The target is NADPH-dependent F420 reductase from Mycobacterium.

Target sequence: MHNPDDPKYASLGTVESNESAAAASDVVVLCTPWQGTHQAVQSCGDLSGKVVIDCTNPLTPDFTALEVGLTTSGAEQVAVWASGARVCKAMNQIGAPMMDAPQLPGTPVMFVCGDDDDAKSVTAALVTELGFEAVDAGELRLARLLEPYALLWIHLALRRGFGTNFGFGLLRGQS

Starting minibinder: MLQVVLISDASLNDEEIEELIEELYKKKKSDISVYIKDPDNNFLAIRVPIELVKDVLKKIFPI

Predicted starting complex, target first:
């Protein structure tokens, strides 16, 4: 048990519940394994009106398949659990070593989907700051595409010998 | 300035948490709160201004 009121830590932080931390925030970023994500959302308390960025991938424990998909998605389930939140799917599409200023010969793409345009704008700004080209992929139901897309990156990294030093780019022709 | 809380199950020991807090404080001296796991749940919560989210992500690595 930590005591944030100890004079040693008084200027650095407090011990609060996840609910208190989420209440004080405009944006909640879920960085949990899928198996813990429902509990993590519940620990945050009332998320109505908040931007929730779902970075999770609804993977089987061996990382070979999705636990949910096709007619639903992990992000849509998060939206049910976090009733009233403005859920976006993003930051799930490339491994953690690439999530800060990826050192690649081009700018990797990061898709964003969600049902609230202002929440998507906030999410896209963060994604851009991390060094990605943010691309709006549409409504939250498009997480049904983005989660298996993320699994492709995971498969290449873990099963095809790519390691983690790669990403995908979106190449466009002249318009 | 938007406040962002990152929720993770990362296992950071006390030294790693103190180091993270010191690094964040050097970059921004206000609007930083780091909530160490409370006894009633299994999650680390770190609340920072949006410009510091990338520094926190370096320390909490989901796939």
């Amino acid at each position: 048990m930590h005591n944030p009121d100890d004079p040693k830590y008084a200027s650095l932080g407090t011990v609060e519940s996840n609910e208190s931390a989420a209440a004080a925030s405009d944006v909640v970023v879920l960085c949990t394994p899928w198996q813990g994500t429902h509990q993590a959302v519940q620990s945050c308390g009332d998320l109505s009106g908040k931007v929730v960025i779902d970075c999770t991938n609804p993977l089987t424990p061996d990382f070979t398949a999705l636990e949910v998909g096709l007619t639903t998605s992990g992000a849509e389930q998060v939206a049910v659990w976090a009733s009233g939140a403005r859920v976006c799917k993003a930051m799930n599409q490339i491994g953690a070593p690439m999530m800060d200023a990826p050192q690649l010969p081009g700018t990797p793409v990061m898709f964003v989907c969600g049902d609230d345009d202002d929440a998507k704008s906030v999410t896209a700004a963060l994604v851009t700051e991390l060094g990605f080209e943010a691309v709006d992929a549409g409504e939250l139901r498009l997480a049904r595409l983005l989660e298996p897309y993320a699994l492709l990156w995971i498969h290449l990294a873990l099963r095809r010998g790519f390691g983690t030093n790669f990403g995908f780019g979106l190449l466009r022709g002249q318009s | 300035m938007l406040q962002v809380v990152l929720i993770s199950d990362a296992s950071l020991n006390d030294e790693e948490i103190e180091e993270l807090i010191e690094e964040l404080y050097k970059k921004k001296k206000s609007d930083i709160s780091v909530y160490i796991k409370d006894p009633d749940n299994n999650f680390l919560a770190i609340r920072v201004p949006i410009e510091l989210v990338k520094d926190v992500l370096k320390k909490i690595f989901p796939i």

Every structure and outcome here reflects a prediction of the interface, and none is a laboratory measurement.

## Round 1: Three larger side chains

The binder swaps I7W, F43Y and K58R together rank far worse than the start. Position 7 lies on the binder's first strand, which pairs with a target strand. Tryptophan keeps that pairing but trades target L30 for N18 and V28, while binder Q3 and V5 lose contacts, suggesting that its bulk disturbs the strand. Binder Y43 gains a hydrogen bond to the backbone of target G36, and R58 keeps the salt bridge to target D100. The start remains the parent sequence.

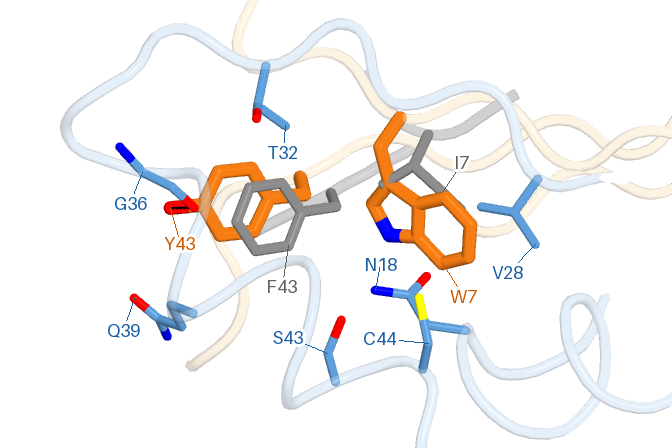
I7W and F43Y near target V28, G36 and C44, with old side chains gray, new ones orange and target residues blue. Here and below, any dashes link polar atoms that lie close in one sampled model; the text goes by what most predictions agree on, which may be fewer bonds.

## Round 2: First helix, second strand and tail

I17L, I36V and F61K are predicted to improve binding. In the binder's tail, F61 touched only target A96; lysine also reaches C55 and M99 and hydrogen-bonds to the backbone of M91 and I94. A flexible stem tipped with a donor plausibly suits this spot, though no swap is isolated. Binder L17 now joins position 36 against target H2. All three swaps enter the parent sequence.

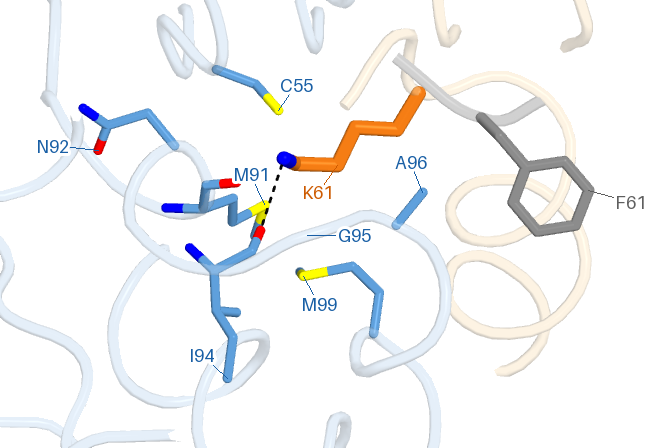
F61K among target C55, M91, I94, A96 and M99.

## Round 3: Across the sheet

D9E, E18V, S33G and F43Y leave the ranking about level and are not kept. Binder E9 still meets target P33, V18 finds target K8 and L12, and Y43 hydrogen-bonds to the target backbone at G36 and A40. Binder G33 loses serine's hydrogen bond to target E16, so gains and losses may cancel. F43Y now looks an unlikely cause of the first round's drop.

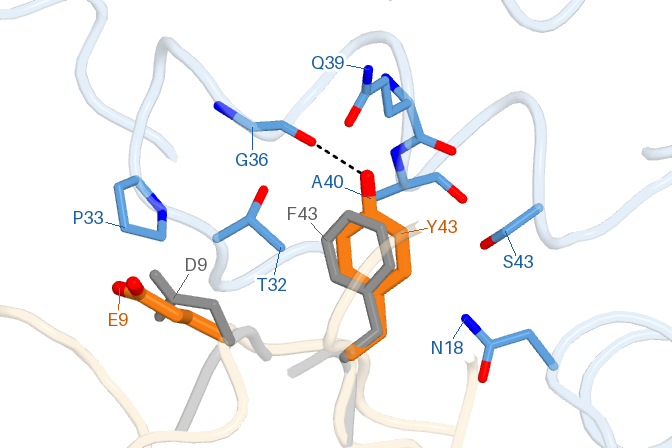
F43Y and D9E beside target P33, G36, Q39 and A40.

## Round 4: Removing polar groups

Y35F, K37M and K58M are predicted to be harmless but bring no gain, so the parent sequence stands. On the binder's second strand, F35 loosens from target E16 to N18, and nearby M37 moves from target N18 to H2. Binder M58 stays against target D100 without the salt bridge, which suggests that this charge pair is dispensable.

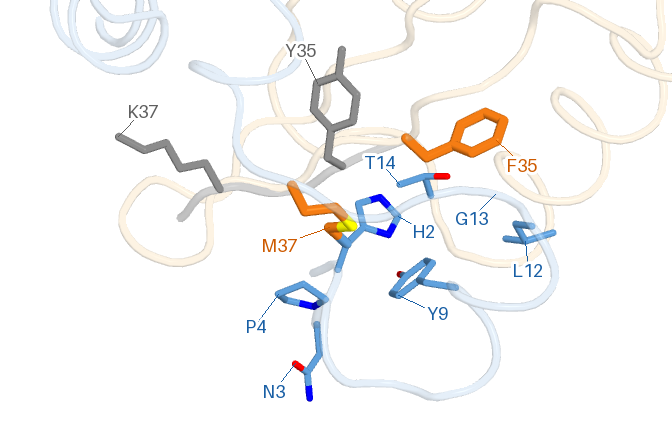
Y35F and K37M with target H2, Y9 and T14.

## Round 5: The N-terminal half and position 35

With L2M, S8A, I21V and Y35Q, the design ranks about the same and is set aside. Binder Q35 covers target E16, S17 and N18 as tyrosine did, so this polar stretch seems not to need a ring. Binder M2 extends to target V27 and V122, V21 still meets target L12, and position 8 remains peripheral.

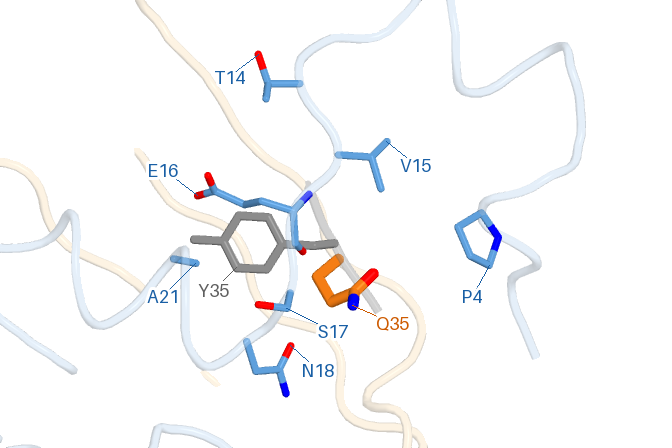
Y35Q alongside target E16, S17 and N18.

## Round 6: A ring at position 6

L6Y, Y25I, S33L and K37Q are predicted to impair binding severely. Binder Y6 reaches beyond target V29 to C31, while the binder's I60 loses target C31 and K61 loses target C55. The ring may be displacing the binder's own C-terminal end. Binder L33 also gives up the hydrogen bond to target E16, I25 settles on target L12, and Q37 shifts from target N18 to M1, so the cause is uncertain.

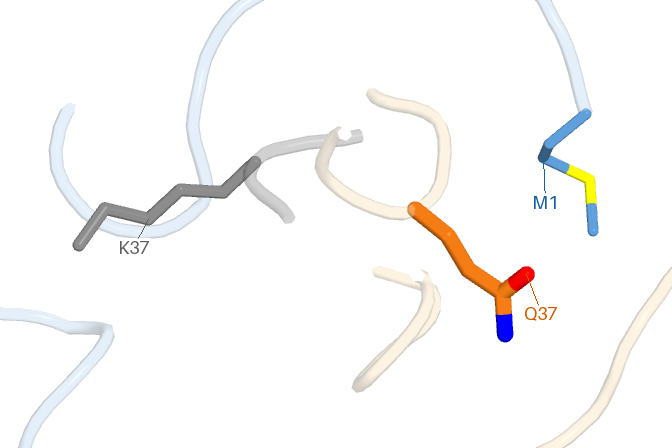
K37Q near target M1, with the old binder laid onto the new pose.

## Round 7: Methionine in the second helix

S33Q, V36I and L57M make no appreciable difference to the ranking and are dropped. Binder M57 keeps target M99 and exchanges L130 for C31 and M91, apparently an even trade of hydrophobic neighbours. Binder I36 adds target Y9, while Q33 loses the hydrogen bond to target E16.

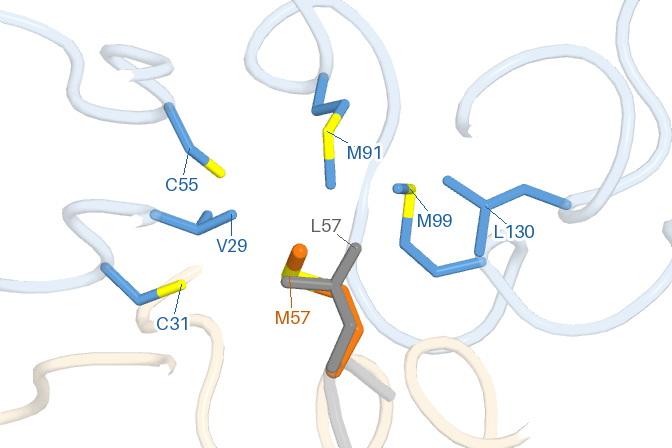
L57M among target C31, M91, M99 and L130.

## Round 8: Two tryptophans and the tail

The combination of L6W, Y35W, P62V and I63L ranks far worse. Binder W6 spreads onto target C31 and M91, and binder I60 again loses C31, consistent with crowding. In the tail, V62 gains a backbone hydrogen bond with target A96, but L63 leaves target F63, I154 and L158 for W153. Binder W35 retains only target E16. Any of these shifts could contribute.

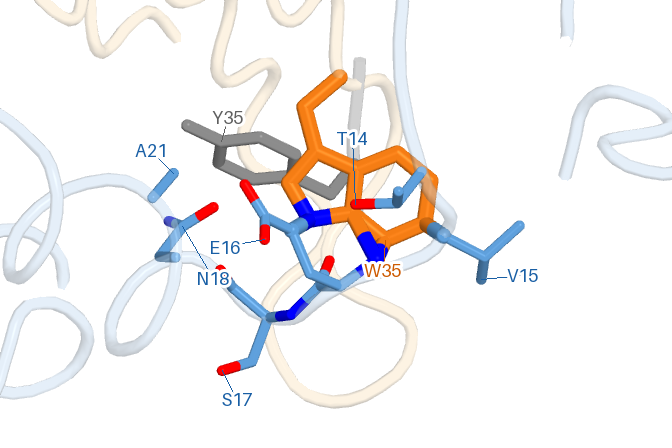
Y35W beside target E16, S17 and N18.

## Round 9: Both ends of the first strand

Q3P, S8N and A45V are predicted to be very harmful. Binder Q3 made backbone hydrogen bonds with target D26 and V27, and these vanish with proline, which lacks an amide hydrogen and fits strands poorly. That is the likeliest explanation. New contacts from binder N8 to the target C31 backbone and from V45 to target N18 do not compensate.

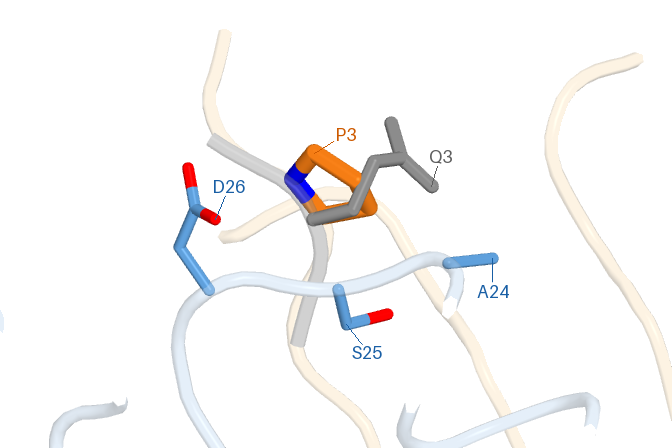
Q3P next to target A24, S25 and D26.

## Round 10: Three shorter side chains

Q3N, E18D and N42G rank level with the parent sequence, which stays. Binder N3 preserves the backbone bonds to target D26 and V27, supporting the idea that the main chain matters most here. Binder D18 forms a salt bridge with target K8 without evident net benefit, and G42 only grazes the target.

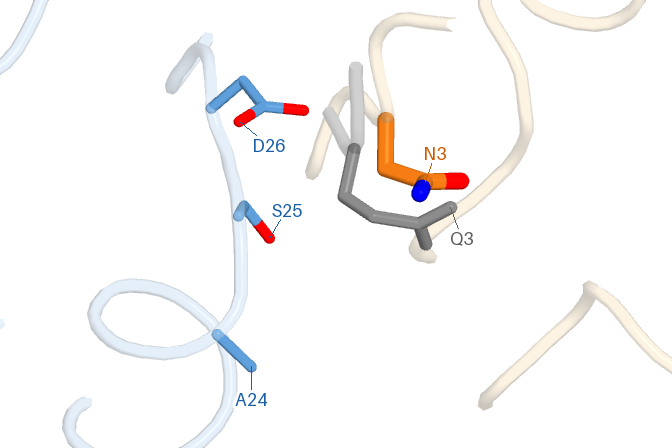
Q3N next to target A24, S25 and D26.

## Round 11: An acid at position 60

V5I, P39F and I60E are predicted to impair binding greatly. Binder I5 keeps valine's contacts, and F39 only brushes the target's N-terminus. The clearest change is at the end of the binder's second helix, where E60 largely withdraws from target C31. A carboxylate is probably costly in the nonpolar spot that isoleucine filled.

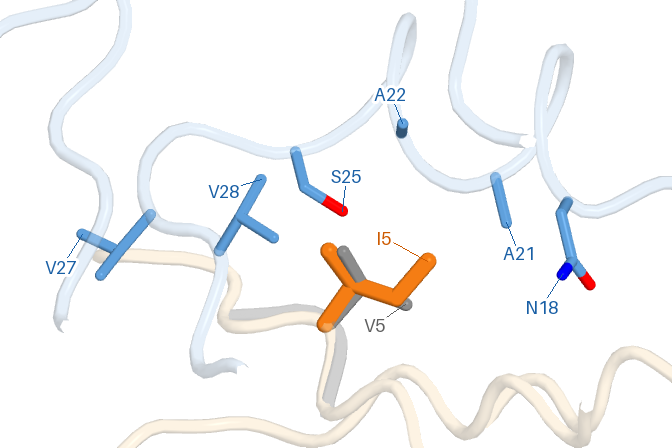
V5I against target A21, A22, S25 and V28.

## Round 12: Polar groups along the first strand

L2N, V4Y, L6K and Y35R rank far below the parent sequence. Binder positions 2, 4 and 6 all loosen from their target partners, D26, V27 and V29, and binder Q3 loses part of its backbone bonding. The two target valines seem to need aliphatic neighbours. Binder R35 also leaves target E16 to N18 for Y9.

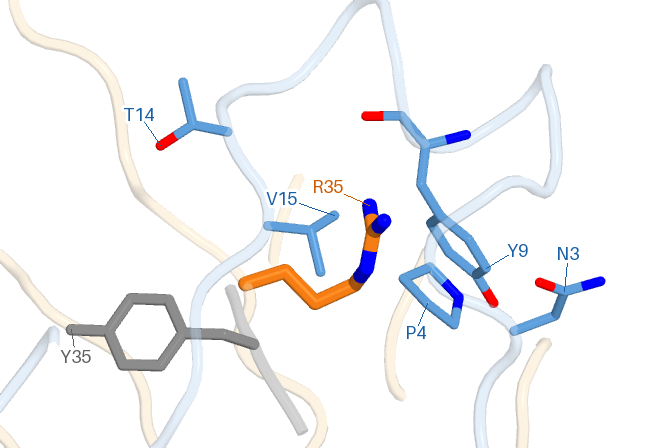
Y35R near target Y9, T14 and V15, with the old binder laid onto the new pose.

## Round 13: Replacing two lysines

P39F, K54Y and K61A rank worse. Binder A61 cannot reach the backbone of target M91 and I94 and scarcely meets A96, which fits a useful role for lysine there. However, binder Y54 also trades a salt bridge with target E129 for contact with M99 and L130, and binder I60 loses target C31. Binder F39 now rests on target N3 and P4.

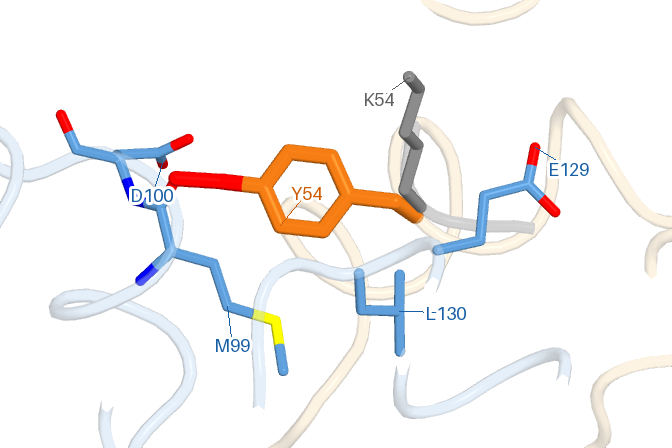
K54Y among target M99, D100, E129 and L130.

## Round 14: Moving an aromatic ring

L2A, L6Y and F43I are predicted to be strongly harmful. Binder Y6 keeps target V29, but binder I60 loses target C31, as in both earlier designs with a ring at position 6. The other swaps may add to the cost: A2 nearly lets go of target D26, and I43 loses target T32.

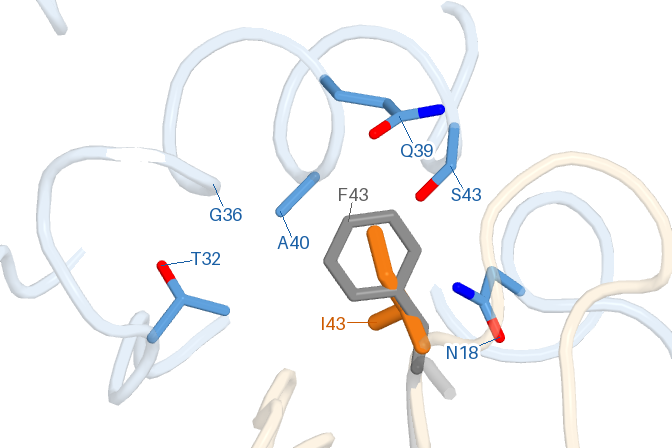
F43I beside target T32, Q39 and A40.

## Round 15: First strand and both helices

V4D, I7L, Y25S and L57I are predicted to impair binding. The paired strand appears to slip by one residue: binder D4 takes over Q3's backbone bonds to target D26 and V27, and L7 merely touches target V29, losing isoleucine's backbone bonds and its contact with target L30 and C44. Removing two β-branched residues may permit this slip. Binder S25 is off the target, and I57 exchanges target L130 for C31.

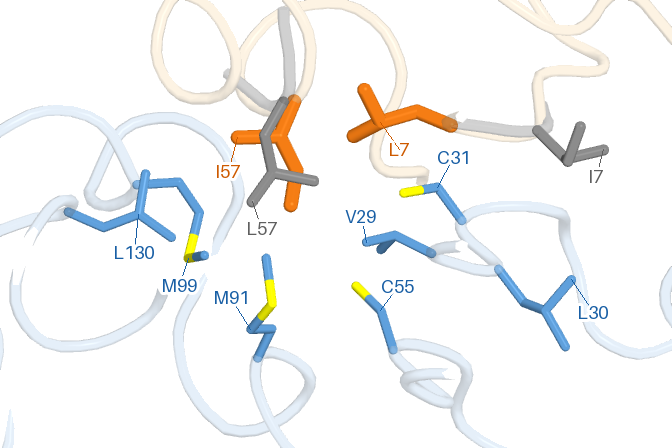
I7L and L57I with target V29, L30, C31, M99 and L130.

## Round 16: The rim of the interface

Y25K, N41L, I50S and E51G rank better and enter the parent sequence. Binder Y25 only skimmed target L12, whereas lysine hydrogen-bonds to the backbone of target S11. Binder L41 loses target Q39, S50 and G51 are marginal, and a few contacts disappear elsewhere. The new bond may help, but the contacts do not fully explain the gain.

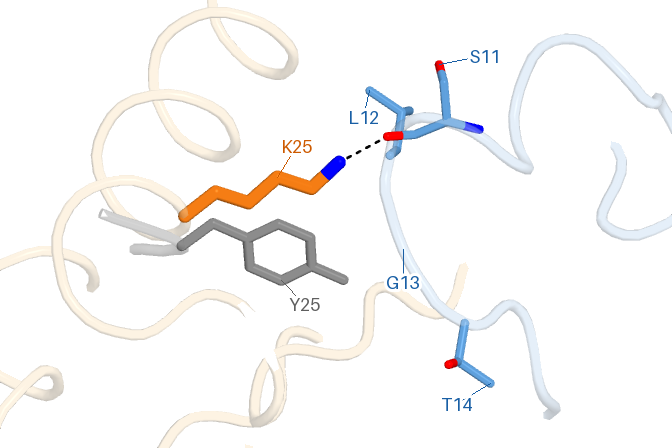
Y25K near target S11, L12, G13 and T14.

## What the target wants

The best design comes from round 16 and ranks better than the start, carrying I17L, Y25K, I36V, N41L, I50S, E51G and F61K.

Final sequence: MLQVVLISDASLNDEELEELIEELKKKKKSDISVYVKDPDLNFLAIRVPSGLVKDVLKKIKPI

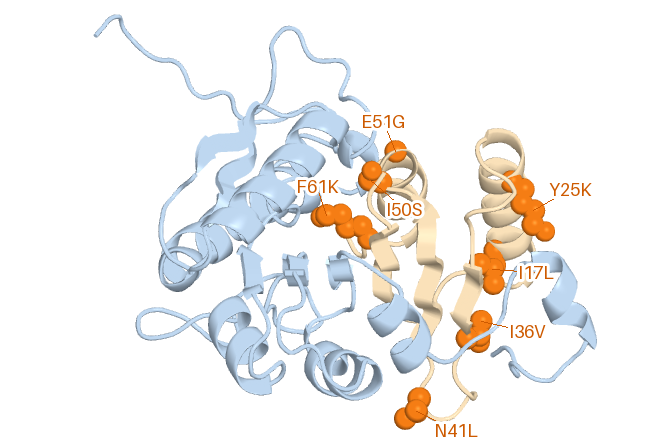
The final complex, with the target pale blue, the binder pale orange and side chains that differ from the start as orange spheres.

The predictions favor, above all, binder residues 3 to 7 paired in register with target D26 to C31. Because swaps always came in groups, each side-chain preference is an inference. Binder position 3 accepts glutamine or asparagine, while positions 4 to 7 do best with the original valine, valine, leucine and isoleucine. Avoid proline at 3, charged or aromatic residues at 4 and 6, and tryptophan at 7, where even leucine is suspect.

Beside that strand, the predictions favor leucine or methionine at binder position 57 against target M91 and M99, isoleucine at 60 against target C31, and lysine at 61 reaching the target backbone at M91 and I94. Glutamate at 60 and alanine at 61 both appear in lower-ranked designs. The best design also keeps binder I63 against target F63, I154 and L158, and a ring at binder position 43 against target T32, Q39 and A40.

The rim is more forgiving: binder positions 18, 33, 35 and 58 tolerate varied chemistry, and lysine at 25 may help. Extra contacts there are not expected to make up for a disturbed strand or tail.